# Mutations in a minibinder against a Chloroflexota cupin

The target was a cupin from a Chloroflexota bacterium.

Target sequence: MEPATGLEQFFDAAERLVADHGANPATFARIGNLLRIVAADGTLIDESRLDALHQSSAQATILGHGPTGSTLMLGRFSAEAPTPVHNHNSWGVICVVRGRDRHTLWRRQDDGSRVGQAQLQIIETRELAPGDVAWFPDVPADIHSQQGIGEAAWELVYFGRDPNERPRLYFDPDTGRVEERAAVQRPA

Starting binder sequence: ELSKFDKYMRLYDKIYEKYKELAKESGNDDIDEDNEDYFYEAVKEVASENGEDSDSLVAYFASLLL

In silico complex, binder last:
Amino acid sequence: MEPATGLEQFFDAAERLVADHGANPATFARIGNLLRIVAADGTLIDESRLDALHQSSAQATILGHGPTGSTLMLGRFSAEAPTPVHNHNSWGVICVVRGRDRHTLWRRQDDGSRVGQAQLQIIETRELAPGDVAWFPDVPADIHSQQGIGEAAWELVYFGRDPNERPRLYFDPDTGRVEERAAVQRPA
Amino acid sequence: ELSKFDKYMRLYDKIYEKYKELAKESGNDDIDEDNEDYFYEAVKEVASENGEDSDSLVAYFASLLL
């Protein structure tokens, strides 16, 4: 019998929650609790793994995929500038591992009828400390940006669907521009 | 006169093409295995070629993985 890894156990539990209860805030909160367990497990997420992400100049890495294509990533966000505002074509659940993160959810205000144009409104901004959980809802509410506060932040991000499935949208709220680009992550 | 957004979207296109070249030159026929490393190397190379600060571009474009 091959032992299940802690990540295999996470994926099985998280995907079971979604299959049994649907992708909604109550389910996201329960997945967040599972992510806190992963974040606290020094055999899965240790200081050397976090340091390697910083020292290798890599800012994100895939930790694994579930049987349905759900994806867990470990990412690092700089304090020097926010991420671009972007979508994911999926909902996601976040747990901060190290540092503090400013997580901003956005909502599109326009009807999508003008090519290259999008008007966005901030829905909420939260400051997250280690162990704090947040999420972004599914399409079309899957638009967010993030920034480390005072220093970089490291976080686990669980996506309900493989983020490589479709091109992503990138938004410039200051000018109302939006553009589409291929996902950088591994092709299927 | 180009906005920061416009400049970065054009740089992204250069980065993506470089990333594919680096992954292919390594002999990795499956470009999905360690692609994060090739992506970050591509960002640094394109930053150098275009007179941009490498750390700033890495910080900006790494977030596109998440």
């Amino acid at each position: 019998m091959e032992p299940a890894t802690g990540l295999e156990q996470f994926f099985d539990a998280a995907e079971r929650l979604v299959a049994d209860h649907g992708a909604n805030p109550a389910t996201f909160a329960r997945i967040g609790n599972l992510l806190r367990i992963v974040a606290a497990d020094g055999t899965l997420i240790d200081e050397s793994r976090l340091d390697a992400l910083h020292q290798s100049s890599a800012q994100a890495t895939i930790l694994g995929h579930g049987p349905t294509g759900s994806t867990l990533m470990l990412g690092r966000f700089s304090a020097e500038a926010p991420t671009p505002v972007h979508n994911h074509n999926s909902w996601g659940v976040i747990c901060v591992v190290r540092g503090r993160d400013r997580h901003t959810l956005w909502r599109r205000q326009d009807d999508g009828s003008r090519v290259g144009q999008a008007q966005l409104q901030i829905i909420e901004t939260r400051e997250l400390a280690p162990g704090d959980v947040a999420w972004f809802p599914d399409v079309p509410a899957d638009i967010h940006s993030q920034q480390g506060i005072g220093e970089a932040a490291w976080e686990l991000v669980y996506f309900g669907r493989d983020p490589n499935e479709r091109p992503r949208l990138y938004f410039d709220p200051d000018t109302g521009r939006v553009e589409e680009r291929a996902a950088v992550q591994r092709p299927a | 006169e180009l906005s920061k957004f416009d400049k970065y979207m054009r740089l992204y296109d250069k980065i993506y093409e470089k990333y594919k070249e680096l992954a292919k030159e390594s002999g990795n026929d499956d470009i999905d295995e360690d692609n994060e490393d090739y992506f970050y190397e591509a960002v640094k190379e394109v930053a150098s070629e275009n007179g941009e600060d490498s750390d700033s571009l890495v910080a900006y474009f790494a977030s596109l993985l998440l």

All structures and binding effects described here were computed, and none has been tested experimentally.

## Round 1: Y60->F and L65->I

Together, Y60->F and L65->I were predicted to weaken binding, and the starting design remained the baseline. Both sites lay in binder helix 3. Y60 had rested against target P84, while L65 had contacted target A60, V184 and Q185 and formed a backbone hydrogen bond to R168. The mutant could not be placed reliably on the target, so the effect of either conservative change remained unclear.

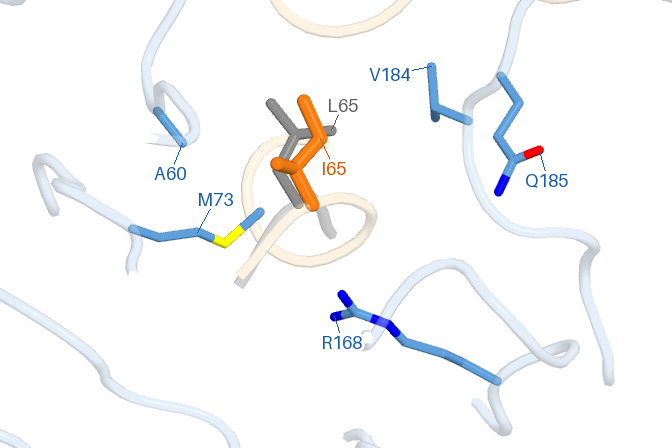
L65->I near target A60, R168, V184 and Q185, with the old side chain gray, the new one orange and target residues blue. In every panel, a dashed line is a polar contact in that particular model; the text counts only contacts that most of the models share.

## Round 2: D55->E

D55->E left the score essentially unchanged and was not kept. Neither acid made steady target contact from this helix 3 position. Elsewhere, binder Y19 gained contact with target Q185 and binder A23 with P187, without evident benefit.

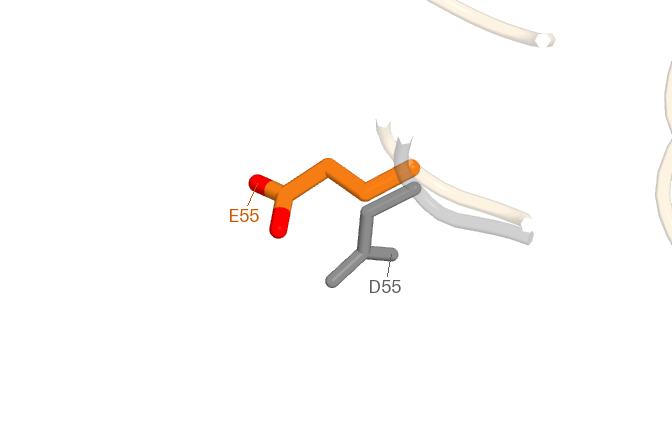
D55->E, with no target residue close enough to be drawn.

## Round 3: S3->T, D53->S and L64->F

The design carrying S3->T, D53->S and L64->F was superior by the score and became the baseline. In the binder's loops, T3 now grazed target D172 and T175, while position 53 stayed clear of the target. In helix 3, F64 lay against target P84 and Y170, as leucine had. An aromatic ring may fit better between proline and tyrosine, but the contacts changed little and did not identify the responsible mutation.

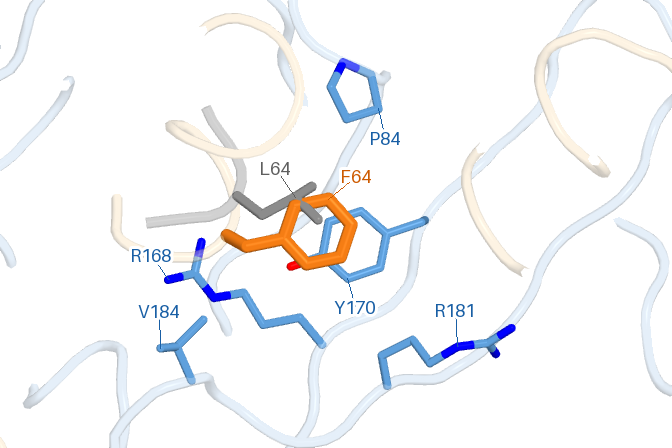
L64->F among target P84, R168, Y170, R181 and V184.

## Round 4: D32->S and S63->G

D32->S with S63->G was predicted to strengthen binding, and both were carried forward. In binder helix 2, D32 had made no steady contact, and S32 only brushed target R186. G63 gave up the serine's packing on target T83 but kept the backbone hydrogen bond to R168. Removing the side chain may have eased the backbone's approach, although the two mutations were not separated.

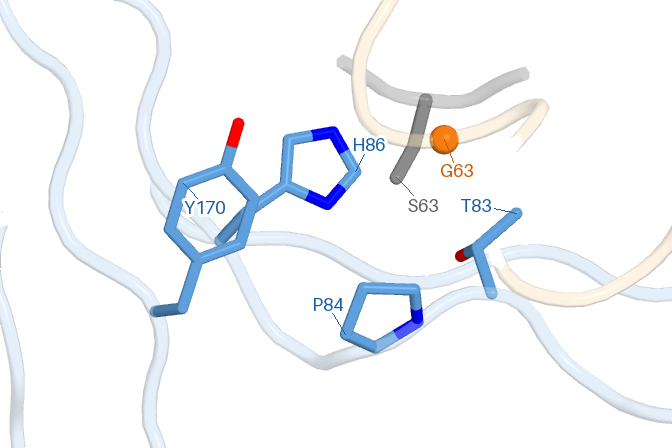
S63->G beside target T83, P84, H86 and Y170.

## Round 5: E36->I

On its own, E36->I gave a superior score and entered the baseline. This helix 2 glutamate had paired with target R186 in the starting design, but by now only skimmed target A60 and T61. Isoleucine packed against target Q185. Binder G63 also gained a backbone hydrogen bond to target H86, and binder F64 reached R181. A nonpolar side chain probably suited this site better than a charge lacking a partner.

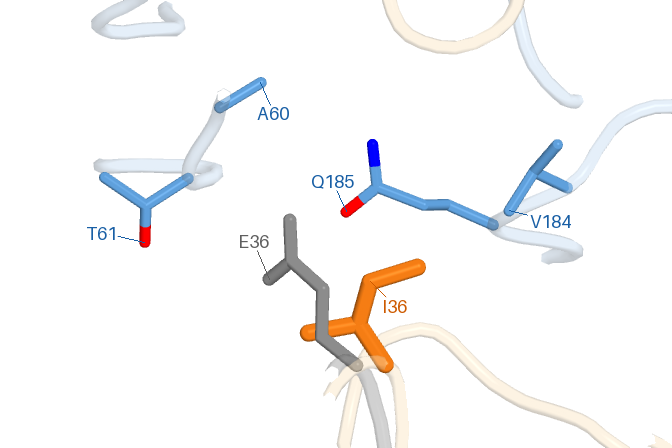
E36->I near target A60, T61, V184 and Q185.

## Round 6: L66->N

L66->N was predicted to weaken binding greatly and was discarded. The binder's terminal leucine had nestled against target A60, M73, G75 and F77, with backbone hydrogen bonds to H88 and R168. Asparagine retained only the M73, F77 and H88 interactions. Binder Y16, Y40 and F64 lost contacts as well. A polar amide was probably a poor match for this largely hydrophobic site.

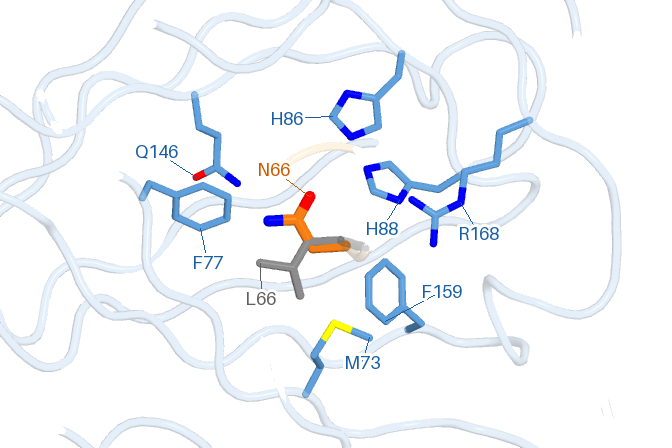
L66->N among target M73, F77, H86, H88, F159 and R168.

## Round 7: D13->H

With D13->H, the design was far inferior by the score, so the baseline stood. From binder helix 1, D13 had formed a salt bridge with target R181. The mutant had no dependable modeled placement. Histidine carries no negative charge at neutral pH, so losing the ion pair was a plausible cause.

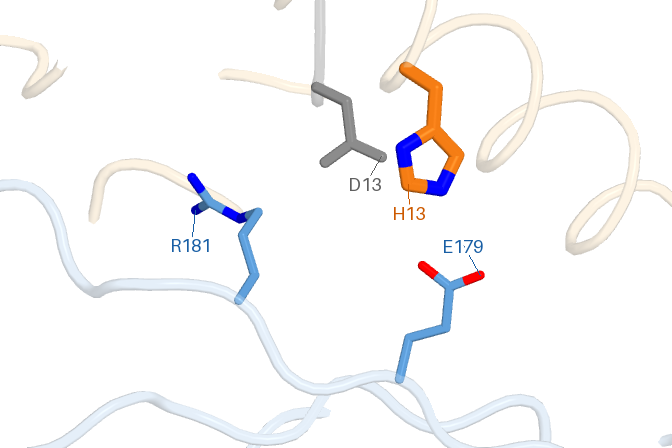
D13->H beside target E179 and R181.

## Round 8: Y19->L, Y40->I and G63->I

Combining Y19->L, Y40->I and G63->I was predicted to weaken binding sharply, and none was kept. In binder helix 1, L19 lost the tyrosine's hydrogen bond to the target V184 backbone and most of its packing. In helix 2, I40 still touched target S57 and A58 but lost the hydrogen bonds to the Q59 and A60 backbone. I63 packed against target F77, T83, P84 and H86, replacing glycine's backbone bond to H86. The added nonpolar contact apparently could not offset the lost polar interactions, though no single mutation could be blamed.

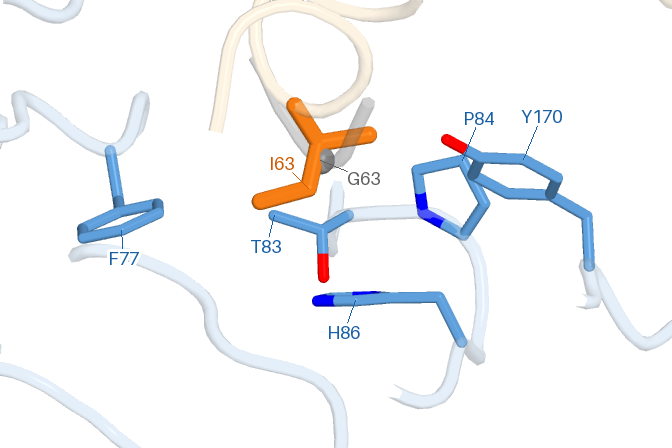
G63->I among target F77, T83, P84, H86 and Y170.

## Round 9: Y16->I, S32->D and F64->Y

Y16->I, S32->D and F64->Y produced an inferior score and were dropped. Binder Y16 had packed on target A182, whereas I16 scarcely reached V184. D32 lost the serine's faint contact with target R186. Y64 stayed against target P84 and Y170, but lost R181 and switched its backbone hydrogen bond from R168 to Y170. Binder Y12 and Y19 also lost hydrogen bonds to target A182 and V184, suggesting a looser hold on the target's C-terminal loop.

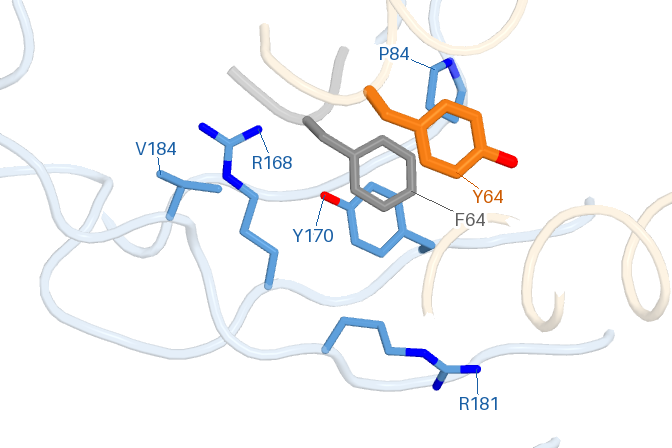
F64->Y among target P84, R168, Y170, R181 and V184.

## Round 10: D6->E and A62->I

The pair D6->E and A62->I was predicted to strengthen binding and was adopted into the baseline. In binder helix 1, E6 preserved the salt bridge with target R177, added packing against it, and no longer sat close to the like-charged E179. In helix 3, the isoleucine extended alanine's contact with target Q59 to the strand residues G75, R76 and F77. Binder M9, A59 and L66 gained interactions, while I36, Y40 and L65 lost some. Reduced repulsion and fuller packing could each have contributed.

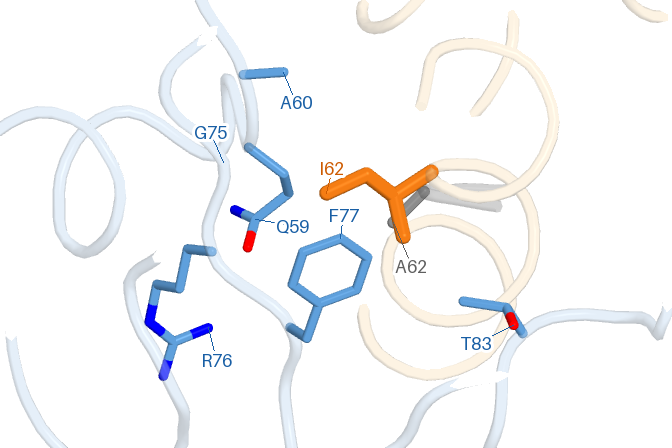
A62->I among target Q59, A60, G75, R76, F77 and T83.

## Round 11: T3->I, F5->Y and Y40->W

By the score, the variant with T3->I, F5->Y and Y40->W was inferior, leaving the baseline in place. Binder I3 lost the threonine's light contact with target D172 and T175. In helix 1, Y5 kept the phenylalanine's packing on target Y170, F171, D172, R177 and E179, and added hydrogen bonds to the Y170 and E179 backbone. W40 contacted target A58 and Q59, as tyrosine had. Binder A59 lost target E80, and L66 lost its backbone bond to R168, but the contacts did not clearly explain the decline.

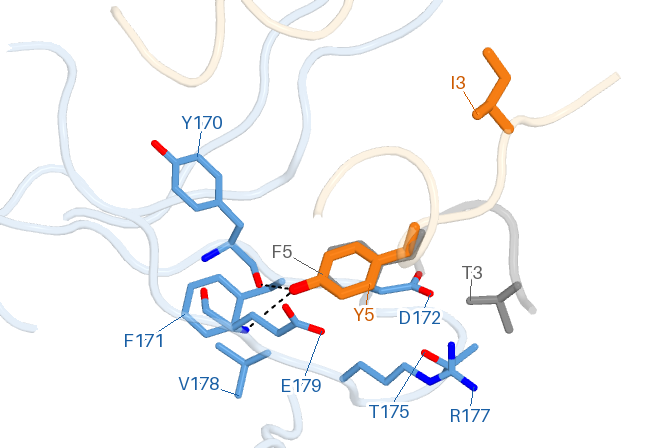
F5->Y and T3->I near target Y170, F171, D172, T175, R177 and E179.

## Round 12: N35->E, K44->T and F64->D

N35->E, K44->T and F64->D were together predicted to weaken binding substantially and were rejected. In binder helix 2, position 35 made no steady contact with either side chain, while T44 lost the lysine's hydrogen bond to target S57 and nearly all its packing. D64 kept the backbone bond to target R168 and added hydrogen bonds to Y170 and the V184 backbone, but surrendered the ring's packing on P84, Y170 and R181. Placing a charge in this aromatic site was probably costly, although the change at position 44 may have contributed.

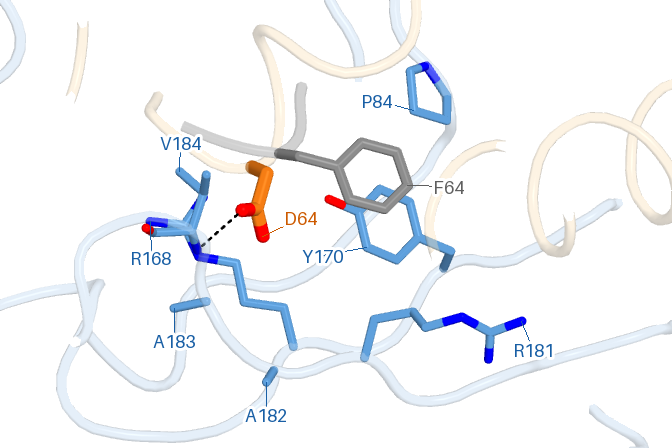
F64->D among target P84, R168, Y170, R181 and V184.

## Round 13: Y12->F and D55->E

Y12->F with D55->E scored about level with the baseline and was not retained. In binder helix 1, F12 lost the hydroxyl's hydrogen bond to the target A182 backbone, but stayed against R181 and reached V184. E55 lost the aspartate's marginal contact with target E80. Binder Y40 regained hydrogen bonds to target Q59 and A60, so gains and losses may have balanced.

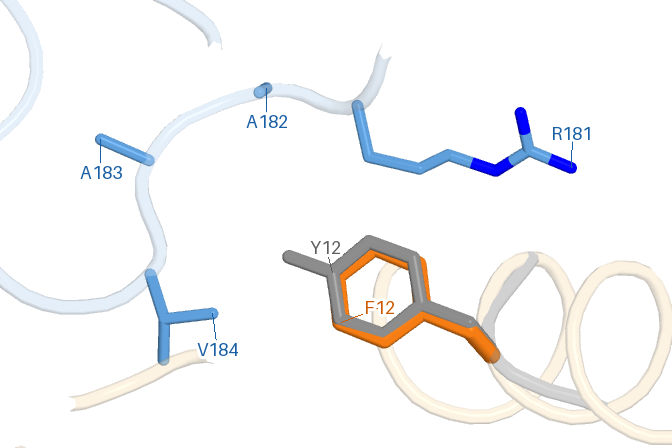
Y12->F beside target R181, A182, A183 and V184.

## Round 14: Y12->F and A59->G

No appreciable change in binding was predicted for Y12->F with A59->G, and the baseline was kept. Binder F12 again traded the target A182 hydrogen bond for packing on V184. In helix 3, A59 had rested on target E80 and A81, whereas glycine only grazed S78, A81, P82 and T83. Along with the preceding round, this suggested that the hydroxyl at binder position 12 was dispensable.

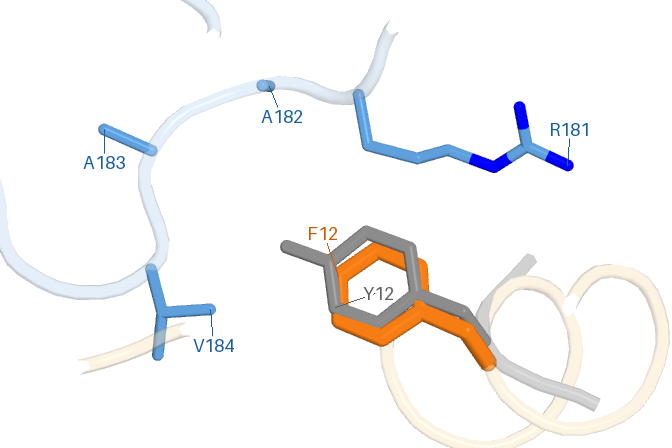
Y12->F, from the variant also carrying A59->G, beside target R181, A182, A183 and V184.

## Round 15: D13->S and I36->M

D13->S and I36->M were jointly predicted to weaken binding and were not carried forward. Binder S13 hardly touched target R181, so the salt bridge was gone. Binder M36 packed on target Q185, whereas isoleucine had been lying against target I62. The result agreed with round 7 in favoring an acid at position 13, although the methionine's share was unresolved.

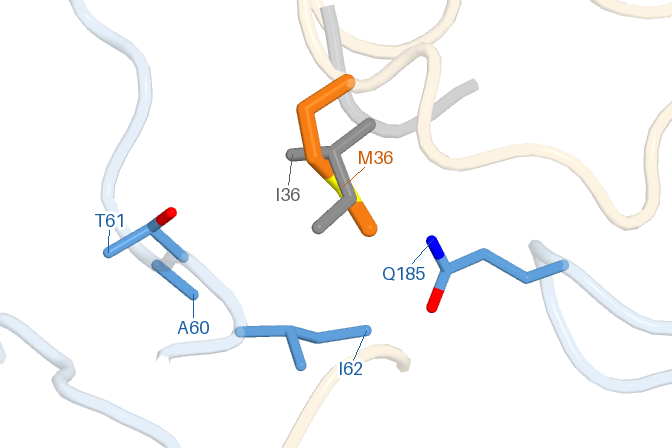
I36->M near target A60, T61, I62 and Q185.

## Final design and target preferences

The best design came from round 10 and carried S3->T, D6->E, D32->S, E36->I, D53->S, A62->I, S63->G and L64->F. It was far superior to the starting design by the score, and its interface was modeled with confidence.

Final binder sequence: ELTKFEKYMRLYDKIYEKYKELAKESGNDDISEDNIDYFYEAVKEVASENGESSDSLVAYFIGFLL

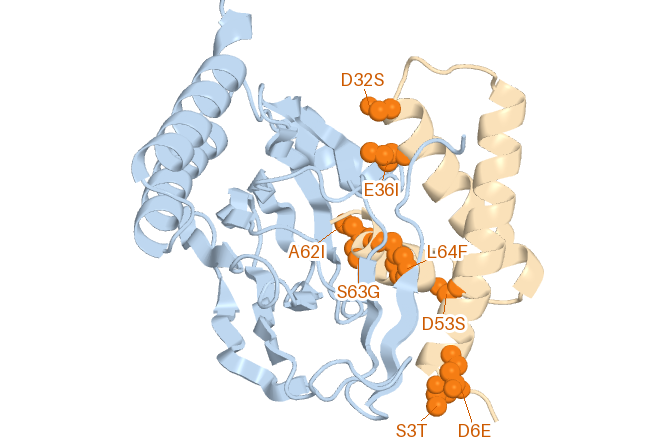
The final complex, with the target pale blue, the binder pale orange and side chains that differ from the start shown as orange spheres.

In binder helix 1, the predictions favored acids opposite the target's arginines, with E6 facing R177 and D13 facing R181. Binder F5 and M9 supplied nonpolar packing around target Y170 and E179, and Y12, Y16 and Y19 lined the stretch from R181 to P187. Position 12 accepted either tyrosine or phenylalanine. In helix 2, isoleucine was preferred to glutamate at position 36, and variants replacing Y40 or K44, which met target S57 to Q59, fared worse.

At the binder's C-terminus, the predictions favored leucine at position 66 against target M73, F77 and F159. They also favored isoleucine at 62 against target G75 to F77, glycine at 63 with its backbone bonded to H86 and R168, and phenylalanine at 64 against P84 and Y170, although these three were introduced alongside other mutations.

The clearest changes to avoid were a polar replacement for L66 and loss of the acid at position 13. Combined mutations also argued against bulk at position 63 and a hydroxyl or charge at 64. Extra hydrogen bonds or contacts alone did not ensure stronger predicted binding.